The surface this binder covers is a patch of beta strands with their connecting loops, together with the tail at the end of the target's chain. The target is a putative 3-methyladenine DNA glycosylase from Lactobacillaceae, and the binder is a helical miniprotein of 92 residues.

Here is the target: MDMDFFKAKDTITVAKALLGTLLTYDHLGQQYAGYIVETEAYLGQIDAASHAFRGKRTVRNEALFAPSGAIYIYQMRGLYLLNVITAAKDTPEGVLIRGIEPVINLTQMIENRHGQKGINVTNGPGKLCQAMALHTLSYNGKRFGEVPLDIEVDHRAVPKTVLAASRIGVPNKGEWTEKALRFYVAHNPYVSKLPKKMMDFKTRGWQTDESTNF

And here is our starting design: MTEEERALRRANKLLRKLVVFLYRHRENPEVGEIHDYLSDRNARTIRGLAEYLRRAAERFGVDVSPSDSAEELIMRFVAHARRVLEEAARRQ

Structure prediction before any mutation:
């Protein structure tokens, strides 16, 4: 990953800019890839929904305090959740990856998801990690691209429209429950909890590129 | 890292670019079939990757040279897919 990607961008800008970038993972002779289609911004010490709210710093959340471009994975209810660290060292801001559109190795992703097919393979933050066989905390604090887990910003698909909404799973956090800190590619079927009537299976919410250039 | 390992990394990066290109054009049935075939790969050596690409070239009728490296084989697929897409556009 080119770390210049983070320069001059706040966490909200990074959350939007990650949409259409390619998340990649090489594991046990398999290569996985998918376009990021849904993200959530977590604004650190001020954010009642953040693991680092009021500066809370533990062994489990230490990677939140790493420099921008660091990996932060945490486990919840047997699922793994992937975050990108976005701010300077000791400023614990990040972006949760909530959904990907599969591009490489969908067959193995389905197997890793115990036969779940279609949009249900990767339309959620725990689902996408399971699909990619991302089952480790050992990358925490290391940078994307220093390990087999990476984000390729030069293979970007371009969203027609980026929509903002409240974050999912943030009840009873006062004003933070309602803040529009979840961003997604409008009409992409791999956005979590998207109603079927809002899905566009033809374009998947991407701008068309009719060029045959490689 | 060995020279072979560096070659495999370069080839795998190029192959990923090819698979992304094929995915972008997957509405074309032939391009979509090539994408589906190439997106599920597990080669661990540069020789194994070249062998895999040669089997795919035979399956899809992609013109290749006996002396093609893995990277050259990937570029053969690029050229083939572009011809298929251009041909389909002319029929419209």
């Amino acid at each position: 990953m080119d770390m210049d990607f983070f320069k001059a961008k706040d966490t909200i800008t990074v959350a939007k800019a990650l949409l259409g970038t390619l998340l990649t993972y090489d594991h046990l002779g398999q290569q996985y890839a998918g376009y990021i289609v849904e993200t959530e911004a977590y604004l650190g010490q001020i954010d009642a929904a953040s693991h680092a709210f009021r500066g809370k710093r533990t062994v489990r959340n230490e990677a939140l305090f790493a420099p921008s471009g660091a990996i932060y994975i945490y486990q919840m209810r047997g699922l793994y959740l992937l975050n990108v660290i976005t701010a300077a060292k000791d400023t614990p801001e990040g972006v949760l990856i909530r959904g990907i559109e599969p591009v490489i190795n969908l067959t193995q992703m389905i197997e890793n998801r115990h036969g779940q097919k279609g949009i249900n393979v990767t339309n959620g933050p725990g689902k996408l990690c399971q699909a990619m066989a991302l089952h480790t905390l050992s990358y925490n604090g290391k940078r994307f691209g220093e390990v087999p887990l990476d984000i390729e910003v030069d293979h970007r698909a371009v969203p027609k429209t980026v929509l903002a909404a409240s974050r999912i799973g943030v009840p009873n956090k006062g004003e933070w429950t309602e803040k529009a800190l979840r961003f997604y590619v409008a009409h992409n079927p791999y956005v979590s909890k998207l109603p079927k009537k809002m899905m566009d299976f033809k374009t998947r919410g991407w701008q068309t590129d009719e060029s045959t250039n490689f | 890292m060995t020279e072979e390992e560096r070659a495999l990394r370069r080839a795998n990066k190029l192959l990923r670019k090819l698979v992304v290109f094929l995915y972008r054009h997957r509405e074309n049935p032939e391009v979509g079939e090539i994408h589906d075939y190439l997106s599920d790969r597990n080669a661990r050596t540069i020789r194994g990757l070249a062998e895999y690409l040669r089997r795919a070239a035979e399956r899809f009728g992609v013109d290749v040279s006996p002396s093609d490296s893995a990277e050259e084989l990937i570029m053969r697929f690029v050229a083939h897919a572009r011809r298929v897409l251009e041909e389909a556009a002319r029929r419209q």

The binder's first helix lies against the strands and shares the target's tail with helix 4. Each design is made from the best one so far, which we'll call the template, and compared with it. All the structures and changes in binding come from a model's predictions, and none has been measured.

## Design 1: R24Q/L85H

We begin with R24Q in helix 1 and L85H in helix 4, and the predicted effect is neutral. Arg24 forms a salt bridge with the target's Asp209 and a hydrogen bond to its Asn213 backbone. Glutamine instead hydrogen-bonds to the target's Tyr35 and Thr212, while His85 gives up leucine's packing against Thr212. The new bonds may offset the losses, and we keep the starting template.

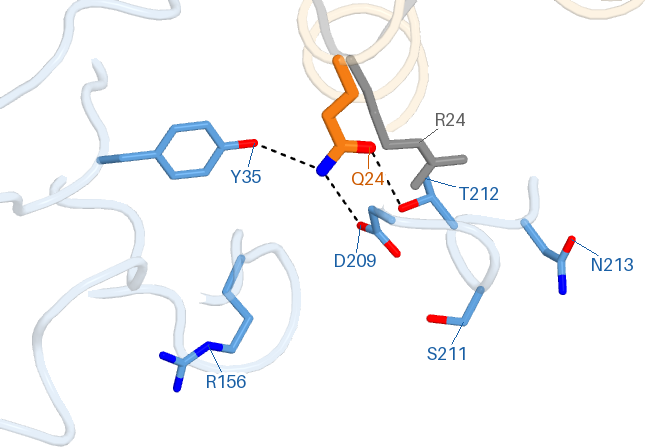
R24Q, with the old side chain in gray, the new one in orange, and target residues including Tyr35, Asp209 and Thr212 in blue. Throughout, dashed lines are the polar contacts of just the one model drawn; the text follows the consensus of the predictions, so the two can differ.

## Design 2: V78E

With V78E in helix 4, the design is predicted to bind about as well as the template. Glutamate rests against the target's Phe214 as valine does, presumably using the carbon stem beneath its charge. Elsewhere, binder Phe21 loses touch with that ring, while binder Asn42 picks up the target's Gln30. Valine stays.

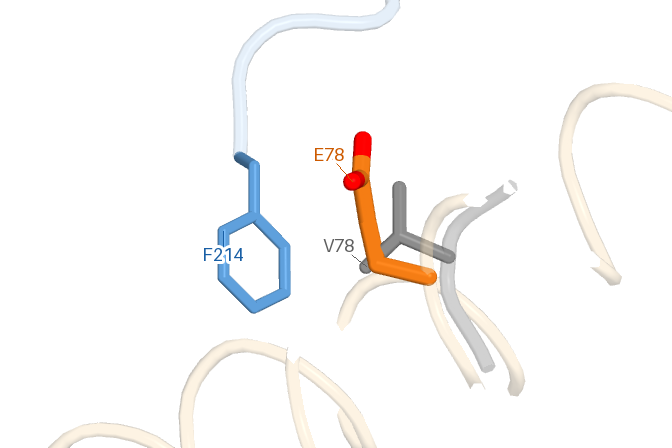
V78E beside the target's Phe214.

## Design 3: H25D/R44V

Next comes H25D/R44V, which is much less likely to bind, by the model. In the template, His25 in helix 1 hydrogen-bonds to the backbone of the target's Ser211, and the loop residue Arg44 only grazes the target's Leu28. The model cannot place this variant reliably. An aspartate might be repelled by the target's nearby Asp209, but we can't separate the two mutations, and we keep neither.

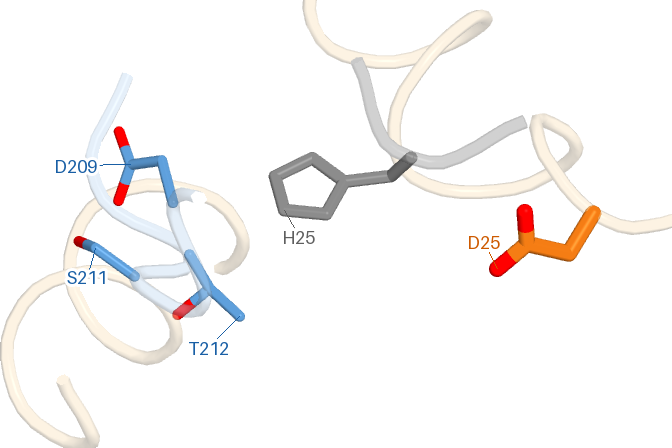
H25D, overlaid on the template's pose, with the target's Asp209, Ser211 and Thr212.

## Design 4: L18F/S39R

Now take L18F in helix 1 and S39R in the loop after helix 2. The predicted effect is negative. Position 18 still leans on the target's Phe214, and position 39 keeps its backbone hydrogen bond with the target's Asn105. New contacts even appear elsewhere, so the contacts don't explain the decline. The template is unchanged.

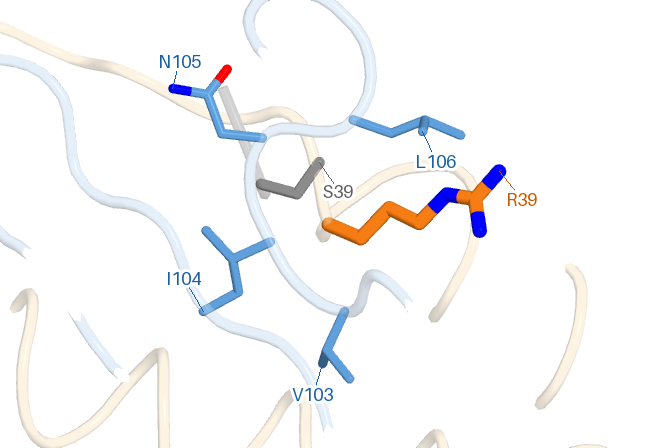
S39R alongside the target's Val103, Ile104, Asn105 and Leu106.

## Design 5: D40G/R41P

D40G/R41P changes two neighbors in that same loop, and the design is predicted to bind better. Position 40 only brushes the target before and after. At position 41, arginine's hydrogen bond to the target's Gln31 gives way to proline packing against its Gln30. Glycine allows unusual backbone angles and proline restricts them, so together they may shape a turn that suits this edge of the target. This becomes our template.

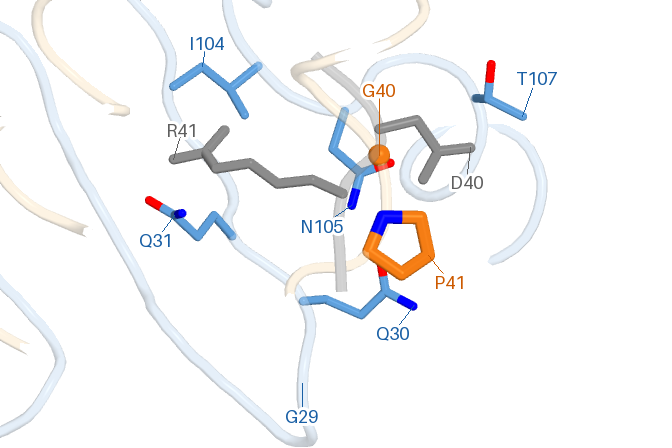
D40G/R41P with target residues including Gln30, Gln31 and Asn105.

## Design 6: P41R/R82L

P41R/R82L restores the loop's arginine and replaces one in helix 4, leaving predicted binding about level. Arg41 lacks proline's packing on the target's Gln30 and hardly reaches its Gln31. Leu82 still sits against the target's Thr212 but loses the hydrogen bond to its backbone, and binder Leu85 slips off that threonine. These contacts seem dispensable here, though we keep the template as it is.

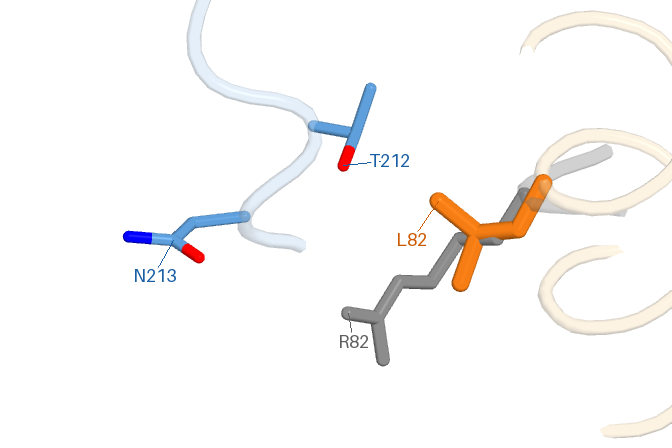
R82L near the target's Thr212 and Asn213.

## Design 7: V19L

The single mutation V19L, in helix 1, makes the design more likely to bind, by the model. Both side chains pack against Ile104 on a target strand. Leucine is one carbon larger and reaches farther, so it probably fits this hydrophobic spot more snugly; it also favors a helix more than valine does. The gain comes even though binder Leu18 loses contact with the target's Phe214. We carry Leu19 forward.

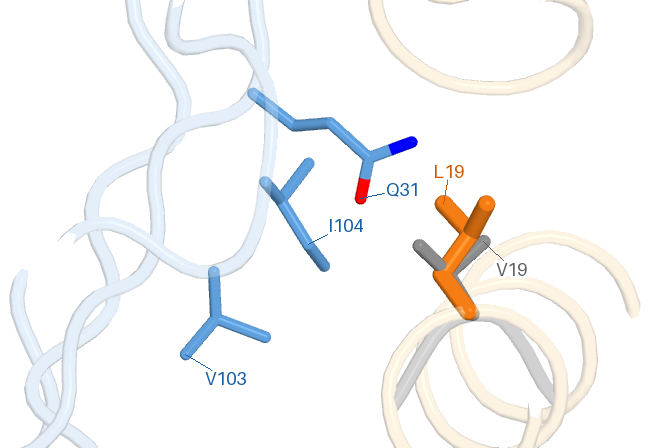
V19L with the target's Gln31, Val103 and Ile104.

## Design 8: L14S/R82K

For L14S in helix 1 with R82K in helix 4, the predicted effect is negligible. Leu14 packs against the target's Phe214, which the small serine scarcely reaches. Lys82 only skims the target's Thr212, where arginine both packs and hydrogen-bonds. This side of the interface appears to have some slack. Neither mutation is adopted.

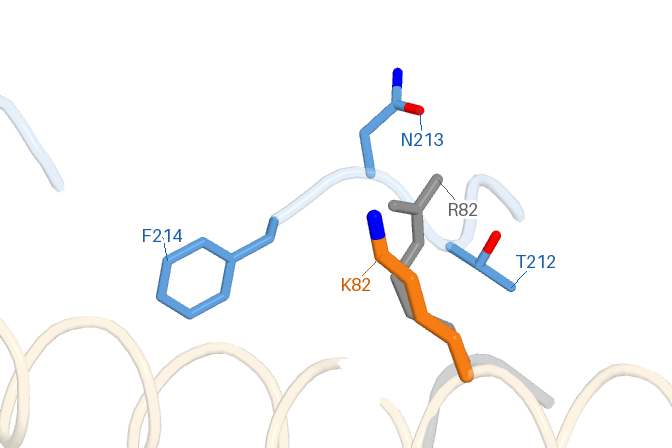
R82K beside the target's Thr212, Asn213 and Phe214.

## Design 9: K17Y/H35F

K17Y/H35F alters helices 1 and 2, and the design is predicted to bind worse. Tyr17 keeps lysine's contact with the target's Phe214, adding packing on its His155 and a hydrogen bond to its Glu152. Phe35, however, has no ring nitrogen to reproduce histidine's hydrogen bond to the target's Val103 backbone. That loss may outweigh the additions, although either mutation could be responsible. We drop both.

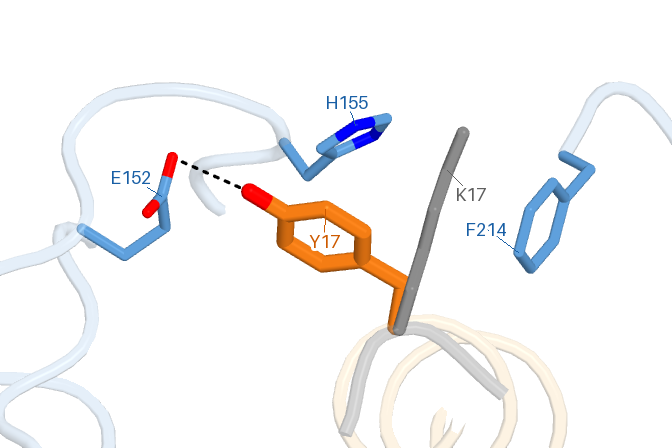
K17Y among the target's Glu152, His155 and Phe214.

## Design 10: N42S/Y52M

Here N42S in the loop joins Y52M in helix 3, and the predicted effect is positive. Ser42 keeps the backbone hydrogen bond with the target's Gly29, but trades asparagine's contacts with target Gln31 for a hydrogen bond to target Asp26. The backbones of binder Gly40 and Pro41 now bond to Gln31.

The smaller serine may let the loop settle against the strand. Position 52 makes no lasting target contact either way, though an indirect contribution is possible. Both mutations enter the template.

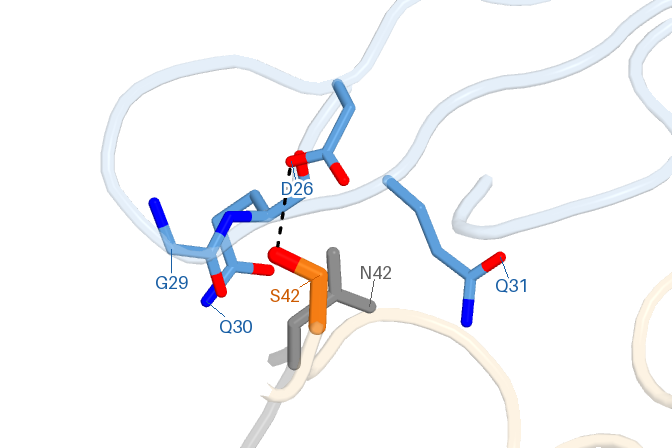
N42S with the target's Asp26, Gly29, Gln30 and Gln31.

## Design 11: S39Y

With S39Y alone, the design is predicted to bind far worse. In the current template, this loop serine nestles against the target's Ile104. Tyrosine finds no stable partner, and the binder shifts, pulling its Leu14 off the target's Phe214 and its Lys17 off the target's His155. There seems to be little room at position 39, which would also fit the earlier result with arginine. Serine stays.

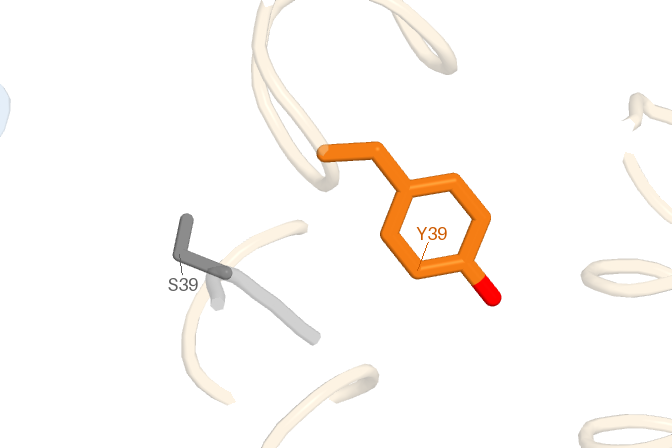
S39Y, with the template overlaid on the new pose and no target residue near enough to draw.

## Design 12: L19F/R82H

We return to helices 1 and 4 with L19F/R82H, whose predicted effect is strongly negative. Phe19 still meets the target's Ile104, and His82 preserves both the packing and the backbone hydrogen bond at the target's Thr212. Binder Leu85 loses that threonine, while binder Leu18 regains the target's Phe214. Such modest changes don't explain so large a drop, though a rigid ring may fit poorly at position 19. The template stands.

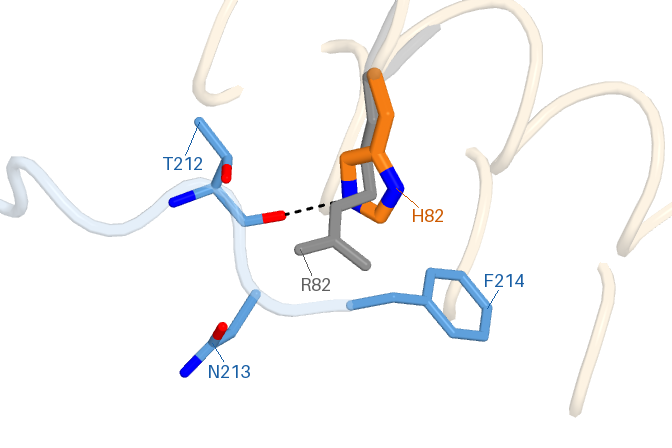
R82H next to the target's Thr212, Asn213 and Phe214.

## Design 13: L19Y/R82A

At the same positions, L19Y/R82A is less likely to bind than the template, by the model. Tyr19 stays against the target's Ile104, Ala82 loses the target's Thr212, and binder Pro41 no longer bonds to the target's Gln31. Since earlier designs tolerate leucine or lysine at position 82, suspicion falls on the aromatic ring at 19, although no design tests it alone. We keep Leu19 and Arg82.

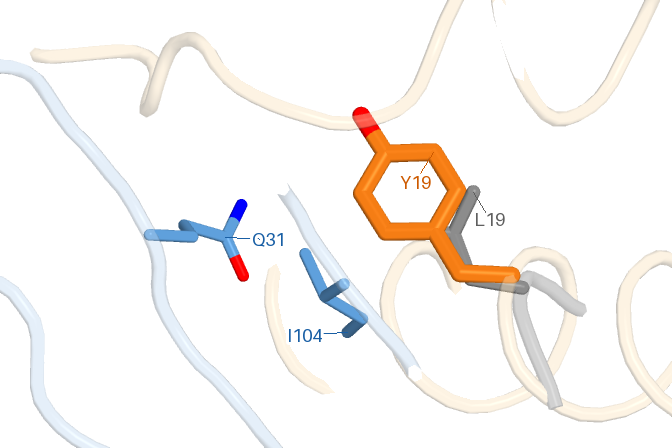
L19Y with the target's Gln31 and Ile104.

## Design 14: K17R

K17R, in helix 1, leaves the design about as likely to bind, by the model. Arginine lies against the target's His155 and Phe214 just as lysine does, and adds a hydrogen bond to the Phe214 backbone. Either long, positive side chain seems to serve, and an extra bond need not bring a predicted gain. Lysine remains.

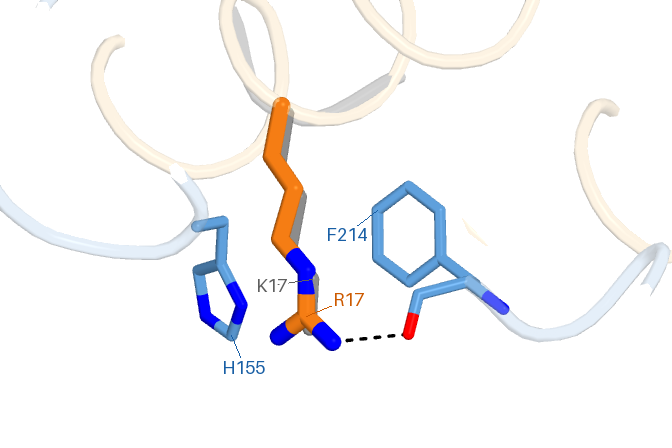
K17R beside the target's His155 and Phe214.

## Design 15: P41I

Back in the loop, P41I has a large negative predicted effect. Proline's backbone hydrogen-bonds to the target's Gln31, whereas isoleucine holds no consistent contact. The binder shifts, and its Leu14 and Lys17 leave the target's Phe214. Arginine is tolerated here in an earlier template, so the trouble may be isoleucine's branching next to the backbone, or a loop that has since come to depend on proline. We retain Pro41.

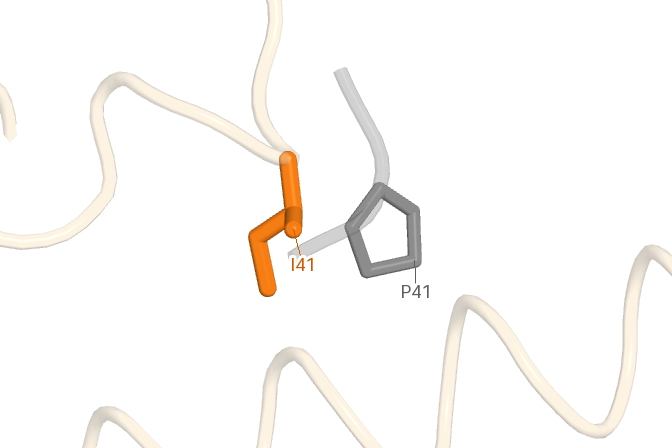
P41I, with the template superimposed on the new pose and no target residue within drawing range.

## Design 16: L15M/R16G

L15M/R16G changes adjacent residues of helix 1, and the result is predicted to bind much worse. Arg16 lies across the target's Thr24 and Glu152 and forms a salt bridge with the latter. Glycine can do neither, and the binder adopts a different pose. Position 15 has little contact before or after, so losing arginine is the likelier cause, perhaps compounded by glycine weakening the helix. Both mutations are discarded.

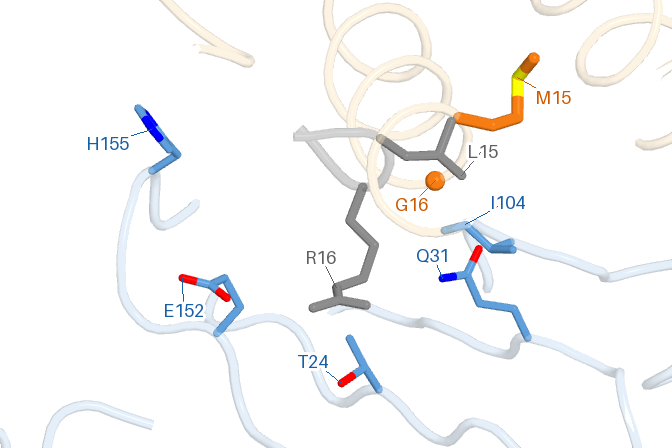
L15M/R16G with target residues including Thr24, Ile104 and Glu152.

## Design 17: Y23W/H35R

Y23W in helix 1 with H35R in helix 2 gives a design far less likely to bind, by the model. Tyr23 packs against the target's Tyr35 and Val103 and hydrogen-bonds to its Glu101, Arg204 and Pro102 backbone. Tryptophan is bulkier and lacks the hydroxyl, while arginine may not reproduce binder His35's bond to the Val103 backbone. Either could matter, and the model offers no dependable pose to inspect. We keep the template.

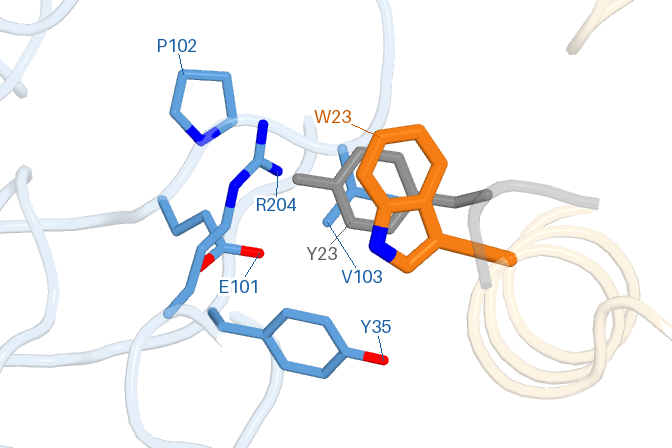
Y23W with the target's Tyr35, Glu101, Pro102, Val103 and Arg204.

## The resulting binder

The best overall is design 10, which carries V19L/D40G/R41P/N42S/Y52M. It is predicted to bind far better than the starting design, with a confidently modelled interface.

Here is its sequence: MTEEERALRRANKLLRKLLVFLYRHRENPEVGEIHDYLSGPSARTIRGLAEMLRRAAERFGVDVSPSDSAEELIMRFVAHARRVLEEAARRQ

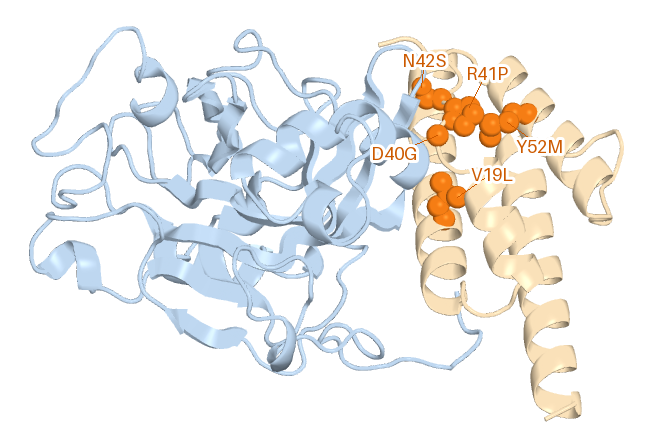
The whole final complex, with the target in pale blue, the binder in pale orange, and side chains that differ from the start as orange spheres.

So what does this target want? Along the strands, the predictions favor a binder with leucine at 19 against the target's Ile104. They also support arginine at 16 for the target's Glu152, tyrosine at 23 for both packing and hydrogen bonding, and histidine at 35 for the target's Val103 backbone, though those three lessons rest on paired mutations.

In the binder's loop, they favor a small serine at 39, followed by glycine, proline and serine, a turn that hydrogen-bonds to the target's Asp26, Gly29 and Gln31. Toward the target's tail, binder positions 14, 24, 78, 82 and 85 each tolerate some change, and 17 accepts lysine or arginine, while His25 seems worth keeping.

The predictions argue against bulky residues at 39 and isoleucine at 41 and, less directly, against aromatic rings at 19, glycine at 16, tryptophan at 23 and aspartate at 25.